# Fitting a nanobody to a polar site on an ArsR/SmtB transcription factor

How does a binder grip a surface that water already suits? This site, on an ArsR/SmtB family transcription factor from Haladaptatus, is rich in charged side chains and loop backbone, with few hydrophobic residues. A binder must replace the hydrogen bonds to water that it breaks while burying what nonpolar surface it can.

Target sequence: MVQSESRRLDAVFSALSDRKRRRIIDHLSKETDGTATVSELAALSDDPTHSQVHLRHVHLPRLNETKLVEYDARSETVRYRGNQSLEKVISCCLDSDPAL

Starting nanobody: QVQLQESGGGLVQAGGSLRLSCAASERIDSLYSVGWFRQGPGKEREFAAAIRIFNSYTYYADSVKGRFTISRDNDKNTVYLQMNSLKPDDTAVYYCAASKDFGGVGVNNERAYDYWGQGTQVTVSS

This is the structural model for those sequences.
């Protein structure tokens, strides 16, 4: 068993367990180039100011650990990367969420 | 190592319809995106339509939106481009393209795609 792949899989399922992170992944995967700024992602919530704080400190670091998403804190840009071996799991998870 | 084969091109009168097919040598589910690009006489190749396989989300150039529909049939390993209300300006060689990676460029950019078909000619007469 490859230890680094097992840890990444754990991080992916942990990231997908949160409704806000599922919304972020769904949104990014539908953008033409798979990217968004922190400000654009925050605008998806009812309270964009609080959302920016949670994005920078909680959600984007957690998503970045998965390698499904790349977060550049310097430019405040977020990019979807996906994962070929987990594509069906991610798709089923997002498709099962009625809010998406 | 994905091989793509287009078919369905031909001569059609303005206002008519054609359906292009792109048969893939691998399962459609192994791809990230499939796109259609076209190159008219004396023009640079331009984006027409794409589908992101992961979520089945579709993208269209403004010039074809509402007239063209991209779809897939996993059982036949085929992606289709249904082209309705064709205009002479739609005359072009149409290329199918595929990517296995959500690279750093958009699905409307040729550089997003690593695998290309040979192209099929569509000619729309007035």
């Amino acid at each position: 068993m490859v230890q680094s792949e097992s840890r990444r899989l754990d991080a992916v399922f942990s990231a997908l367990s949160d409704r806000k992170r599922r919304r972020i992944i769904d949104h990014l995967s539908k953008e033409t180039d798979g990217t968004a700024t922190v400000s654009e992602l925050a605008a998806l919530s009812d309270d964009p100011t609080h959302s920016q704080v949670h994005l920078r400190h909680v959600h984007l670091p957690r998503l970045n650990e998965t390698k499904l998403v790349e977060y550049d804190a310097r430019s405040e840009t977020v990019r979807y990367r996906g994962n070929q071996s987990l594509e069906k799991v991610i798709s089923c998870c997002l498709d099962s969420d009625p809010a998406l | 190592q994905v091989q793509l084969q287009e078919s369905g091109g031909g001569l059609v009168q303005a206002g008519g319809s054609l359906r292009l097919s792109c048969a893939a040598s691998e399962r459609i589910d192994s791809l990230y995106s499939v796109g259609w690009f076209r190159q008219g006489p004396g023009k640079e190749r331009e984006f027409a339509a794409a589908i992101r396989i992961f979520n089945s989300y579709t993208y269209y150039a403004d010039s074809v939106k509402g007239r063209f529909t991209i779809s897939r049939d996993n059982d036949k390993n085929t992606v289709y481009l249904q082209m309705n209300s064709l205009k002479p300006d739609d005359t072009a060689v149409y290329y199918c393209a595929a990517s296995k990676d959500f690279g750093g460029v958009g699905v409307n950019n040729e550089r997003a795609y690593d695998y290309w078909g040979q192209g099929t000619q569509v000619t729309v007469s007035s």

All structures and binding changes here are computed, and none is confirmed by measurement. Numbering is sequential along each chain and follows no antibody scheme.

Initially, the binder's CDR2 loop meets target S29 to T32 and the helix bearing E87, I90 and S91. CDR1 touches target E87, while CDR3 reaches target T32, Y80 and R81. Each design is compared with the working design, the best so far.

## Design 1: Y59R and N108D

For the Y59R/N108D variant, predicted binding strength shrinks sharply. In CDR2, binder Y59 hydrogen-bonds to the backbone of target K30 and lies against K30 and T32, while N108 in CDR3 also touches target T32. The variant has no reliable pose, and the two mutations' effects cannot be separated.

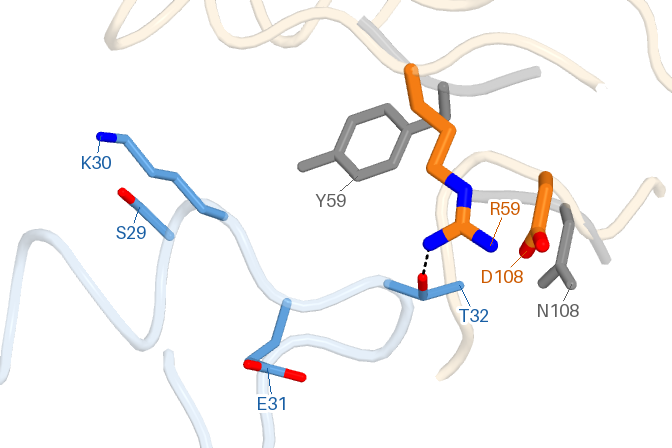
Y59R and N108D beside target S29 to T32, with old side chains gray, new ones orange and target residues blue. Throughout, dashed lines are the polar contacts of just the one model drawn; the text follows the consensus of the predictions, so the two can differ.

## Design 2: Y59S

All told, the Y59S variant is predicted to bind far more weakly. Serine keeps a hydroxyl but is probably too short to replace the ring against target K30 and T32, and no dependable complex emerges.

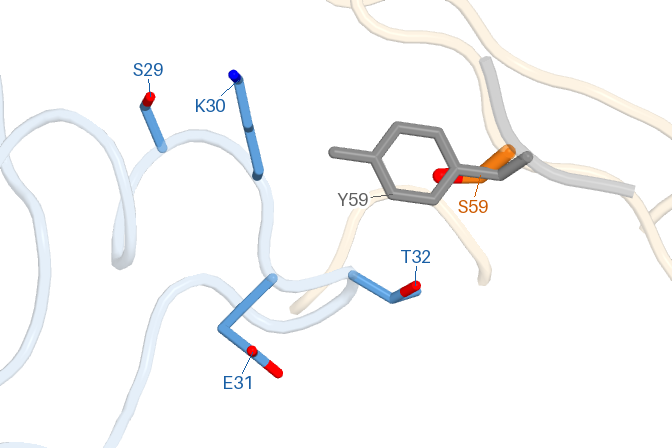
Y59S beside target S29 to T32.

## Design 3: Y59T

Were the binder to take on Y59T, the expected result would be a large loss of binding. Threonine's extra methyl does not restore a convincing pose, again suggesting that tyrosine's reach and broad face matter.

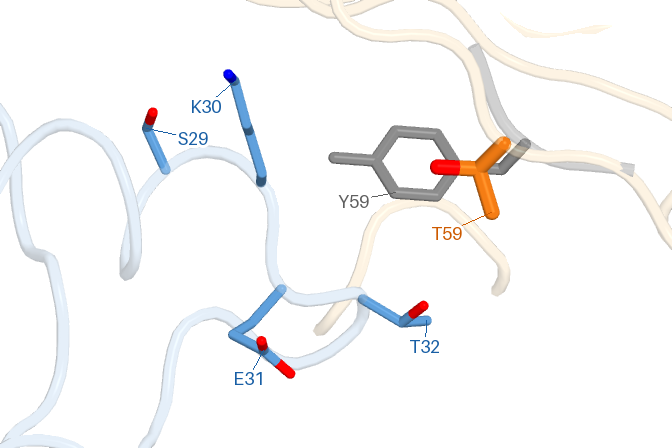
Y59T beside target S29 to T32.

## Design 4: V105Y

Computed affinity following V105Y stays about level with the working design. In CDR3, valine only grazes target D33, and tyrosine finds no lasting partner. The starting nanobody remains the working design.

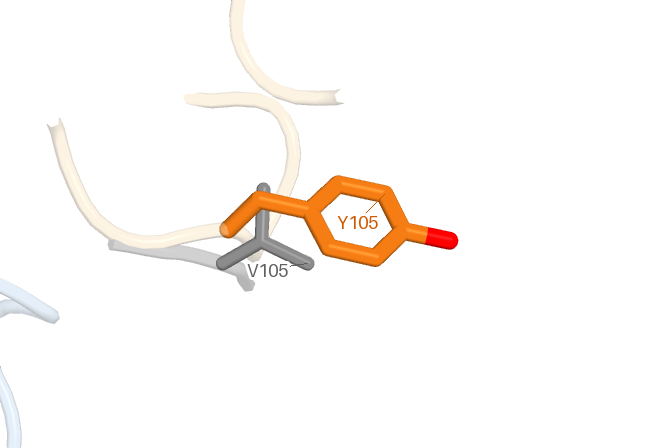
V105Y, with no target residue close enough to draw.

## Design 5: K100L

K100L is predicted to improve binding. Both side chains at this CDR3 position merely brush target Q84, but the pose shifts. Binder R52 trades hydrogen bonds to the backbone of target E31 and T32 for a salt bridge with E87. Binder F47 gains contact with target T32, and binder F54 leaves target S29 and meets K88. The benefit therefore seems indirect. K100L is carried forward.

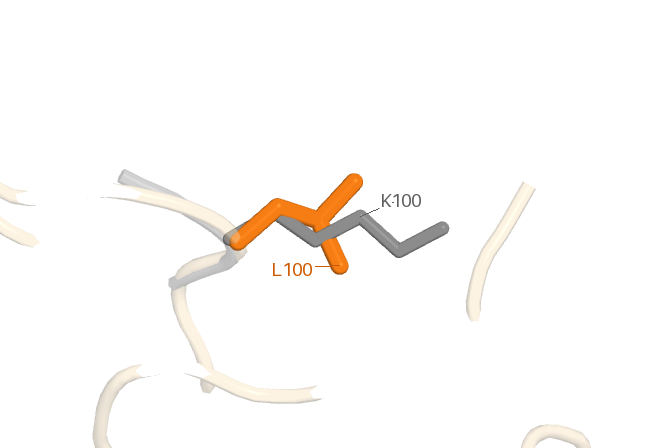
K100L, with the old binder laid onto the new pose and no target residue close enough to draw.

## Design 6: Y57F and D101G

The Y57F/D101G variant, modelled with the target, seems a weaker binder. In CDR2, F57 still rests on target K30, but in CDR3, G101 loses aspartate's hydrogen bond to the backbone of target Q84. Binder Y32 loses its contact with target Q84 and its hydrogen bond to E87, and binder R52 loses its salt bridge. Neither mutation can be blamed alone.

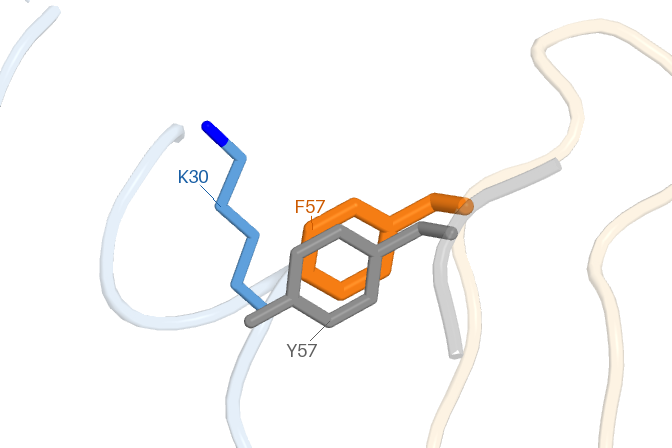
Y57F beside target K30.

## Design 7: Y59D and G106Y

With Y59D and G106Y, predicted binding strength falls steeply. In the working design, Y59 hydrogen-bonds to the backbone of target S29 and covers K30 to T32, while G106 in CDR3 skims target T32 to G34. The variant cannot be placed reliably. A lost ring, a crowded loop or both could be responsible.

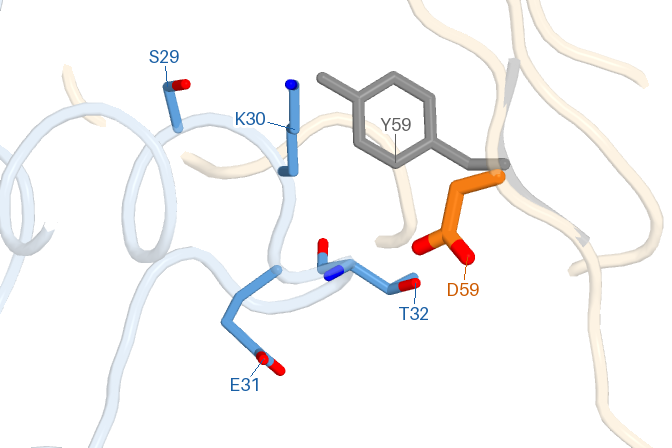
Y59D, laid onto the earlier design's pose, beside target S29 to T32.

## Design 8: G106I

Overall, the G106I variant is expected to bind much more weakly. No trustworthy pose remains. Glycine probably allows a close approach to target T32, D33 and G34, or a backbone turn, that a bulky residue prevents.

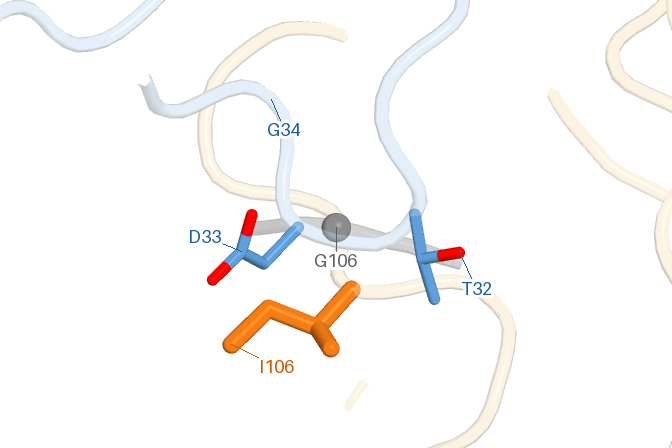
G106I beside target T32, D33 and G34.

## Design 9: N108F

Adopting N108F would bring a predicted loss of binding. Asparagine sits against target T32 and D33, whereas phenylalanine leaves the pose uncertain. A large nonpolar ring may be a poor match for this acidic loop.

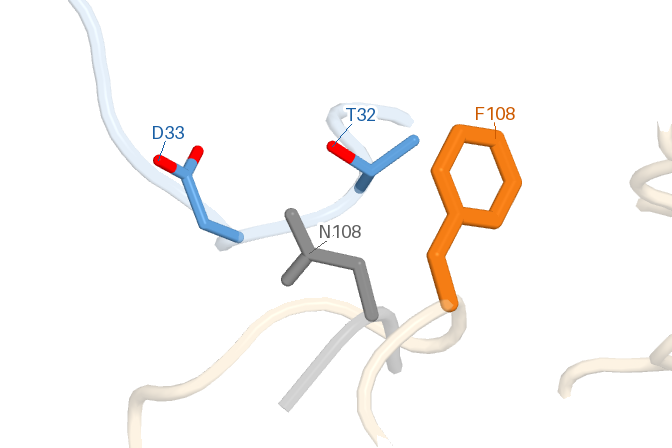
N108F beside target T32 and D33.

## Design 10: R52L

Following R52L, computed affinity drops far below that of the working design. Leucine cannot reproduce this CDR2 arginine's salt bridge with target E87, and the complex has no settled arrangement. Length, charge and hydrogen bonding may all matter here.

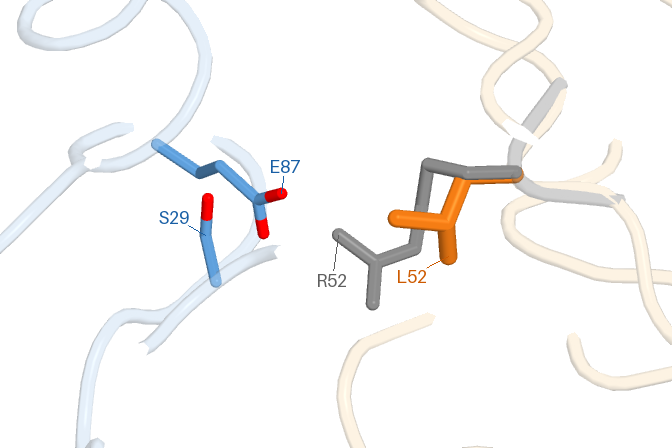
R52L, laid onto the earlier design's pose, beside target S29 and E87.

## Design 11: L100N

L100N makes little or no difference to predicted binding. Leucine's faint contact with target Q84 disappears, as does that residue's contact with binder Y32, while binder D101 switches from the backbone of Q84 to its side chain. Binder R52 loses its salt bridge, so that bond alone seems dispensable. The earlier gain may owe more to removing lysine than to adding leucine. The working design keeps L100.

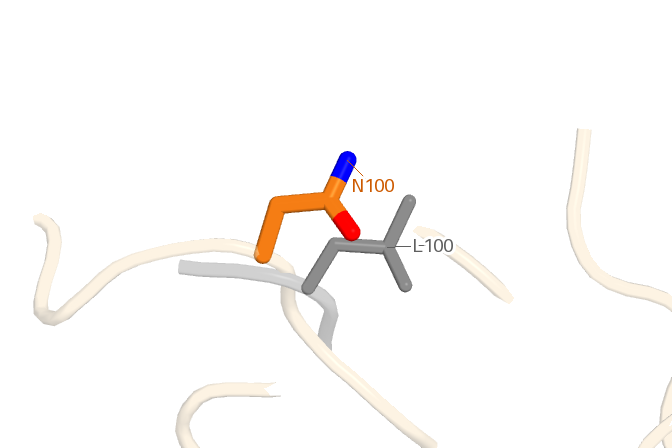
L100N, with no target residue close enough to draw.

## Design 12: R52F

Modelled with the target, the R52F variant appears a far weaker binder. Like leucine, phenylalanine offers target E87 no polar partner and yields no credible pose. Nonpolar bulk seems unable to replace arginine.

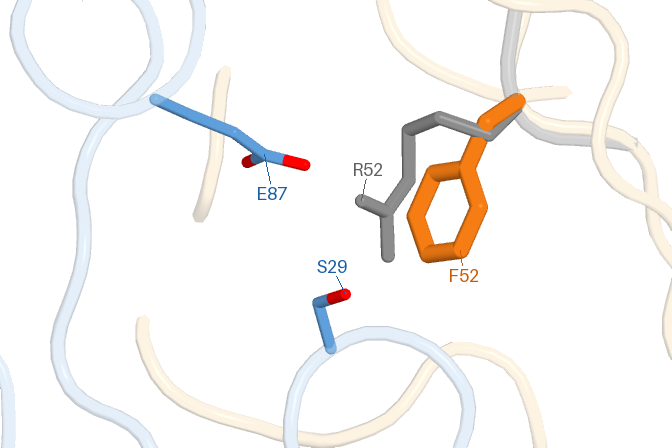
R52F, laid onto the earlier design's pose, beside target S29 and E87.

## Design 13: G104D

For the G104D variant, predicted binding strength shrinks. This CDR3 position keeps its backbone hydrogen bond to target R81 and adds packing and a salt bridge there. However, binder Y32 and D101 lose interactions with target Q84, and binder R52 loses its bridge to target E87. An attractive new ion pair may not repay the rearrangement around it.

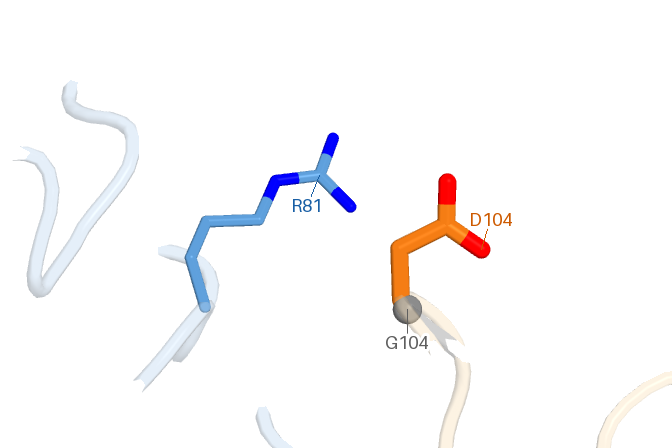
G104D beside target R81.

## Design 14: Y32G and F102E

All told, the Y32G/F102E variant is predicted to bind far more strongly. In CDR1, G32 gives up tyrosine's packing against target Q84 and E87 and its hydrogen bond to E87. In CDR3, F102 lies along target Y80 to G82, whereas E102 settles on G82 with a hydrogen bond between backbones.

Binder R52 now reaches target Y80, and binder F54 exchanges target K88 for S29 and I90. Binder F47 leaves target T32, and binder D101 loses its bond to target Q84. Removing two rings may let CDR2 seat better, though neither mutation can be credited alone. Both enter the working design.

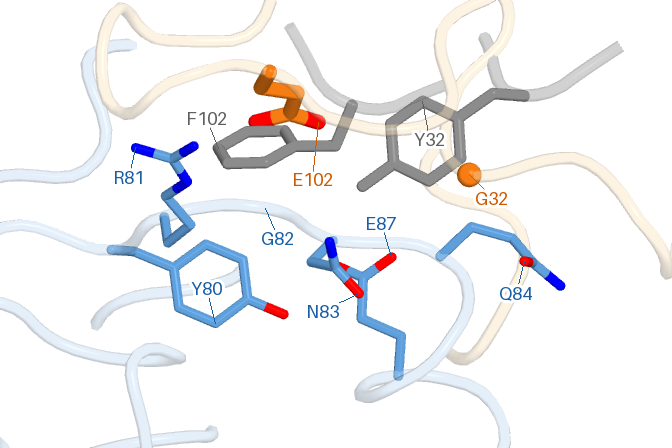
F102E and Y32G beside target Y80 to Q84 and E87.

## Design 15: S30H

Were the binder to take on S30H, no real change in binding would be expected. A backbone hydrogen bond from this CDR1 position to target Q84 gives way to glancing contacts with Q84 and K88, apparently at little cost. S30 stays.

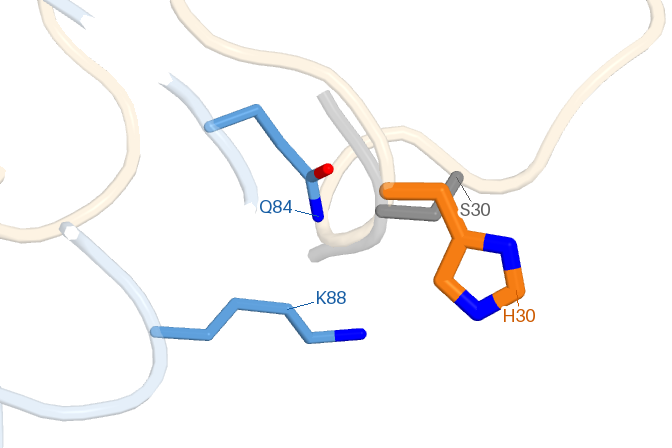
S30H beside target Q84 and K88.

## Design 16: Y57F

Computed affinity following Y57F alone decreases greatly. Tyrosine leans on target K30, but with phenylalanine the pose becomes unreliable. The missing hydroxyl has no modelled hydrogen bond to the target, so the contacts do not explain the loss.

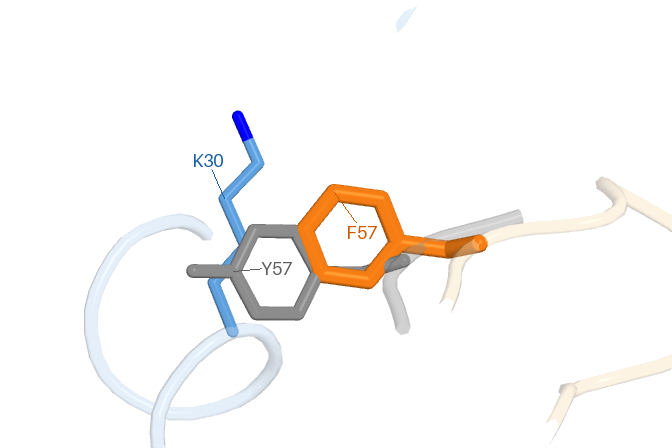
Y57F beside target K30.

## Design 17: R52H and Y57F

R52H with Y57F is predicted to impair binding severely. Binder R52 links the backbone of target S29 with Y80 and E87, while binder Y57 meets target K30. The variant lacks a dependable pose. Histidine may be too short and too weakly charged, but Y57F alone already brings a large predicted loss.

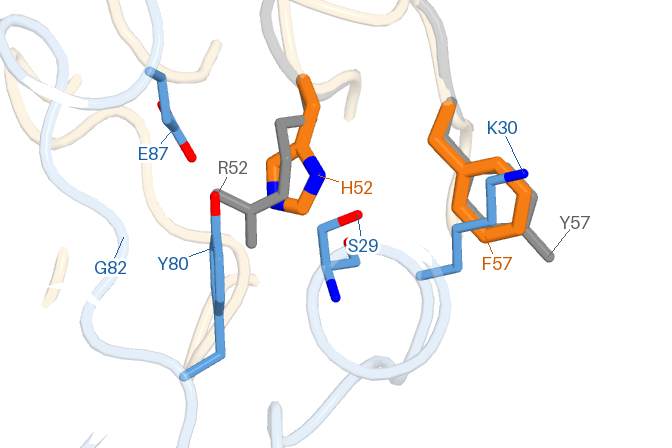
R52H and Y57F, laid onto the earlier design's pose, beside target S29, K30, Y80, G82 and E87.

## Design 18: D101G

The D101G variant, modelled in the complex, seems a stronger binder. Aspartate's salt bridge with target R81 gives way to light contact with R81 to N83. Binder E102 moves its backbone pairing from target G82 to R81, while binder G104 loses its own with R81. Glycine's flexibility may ease the loop's fit, even though E102 now lies near the like charge of target E87. D101G is carried forward.

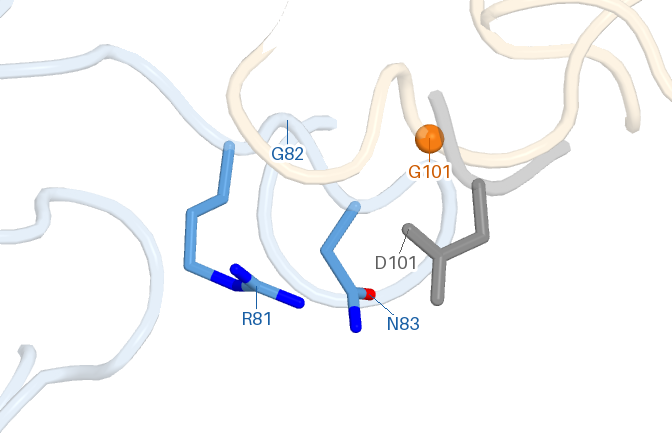
D101G beside target R81, G82 and N83.

## Design 19: Y57F

For Y57F on this working design, predicted binding strength persists. Either ring rests against target K30. The contrast with design 16 suggests that the mutation's cost depends on the rest of the binder, here position 101. Y57 is retained.

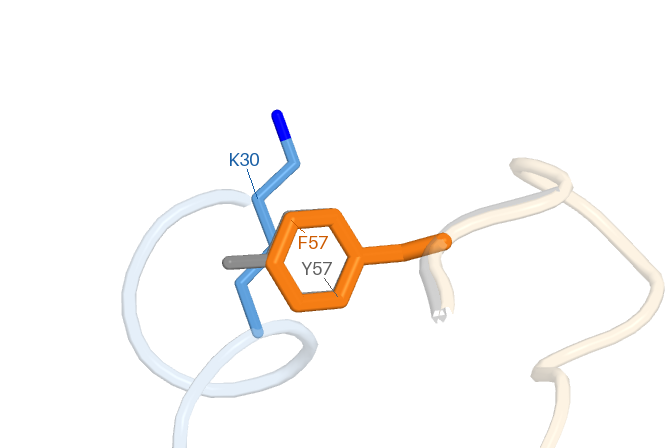
Y57F beside target K30.

## What this target wants from a binder

The best overall is design 18, which carries Y32G, K100L, D101G and F102E and is predicted to bind far better than the start.

Final sequence: QVQLQESGGGLVQAGGSLRLSCAASERIDSLGSVGWFRQGPGKEREFAAAIRIFNSYTYYADSVKGRFTISRDNDKNTVYLQMNSLKPDDTAVYYCAASLGEGGVGVNNERAYDYWGQGTQVTVSS

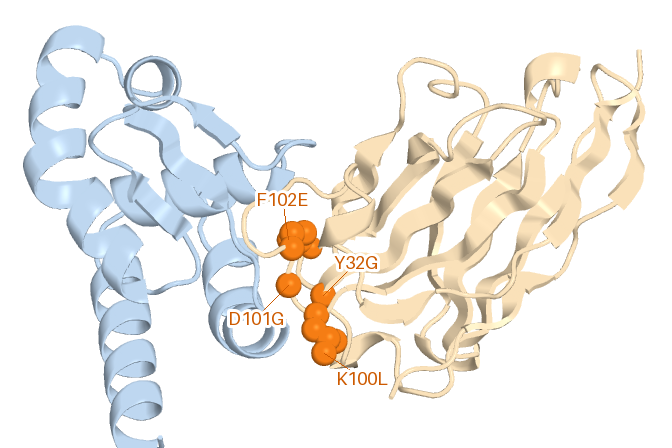
The final complex, with the target pale blue, the binder pale orange and side chains that differ from the start as orange spheres.

The predictions favor large side chains in CDR2. Arginine at binder position 52 spans target S29, Y80 and E87, and tyrosine at 59 lines target S29 to T32. Tyrosine is the safer ring at 57, against target K30. Binder F54 covers target I90 and L94, and binder N55 hydrogen-bonds to target S29, though neither is tested by mutation.

In CDR3, they favor backbone fit. Binder L100 pairs with the backbone of target Q84, binder E102 and G103 with target R81, and binder V107 with target T32. Preferred binder residues are an uncharged one at 100, glycine at 104 and 106, and asparagine at 108. G32 and E102 are favored as a pair, with G101 helping once they are present.

The changes to avoid, by these predictions, are nonpolar replacements at binder position 52, loss of the tyrosine at 59, bulk at 106 or 108, and aspartate at 104 despite its salt bridge.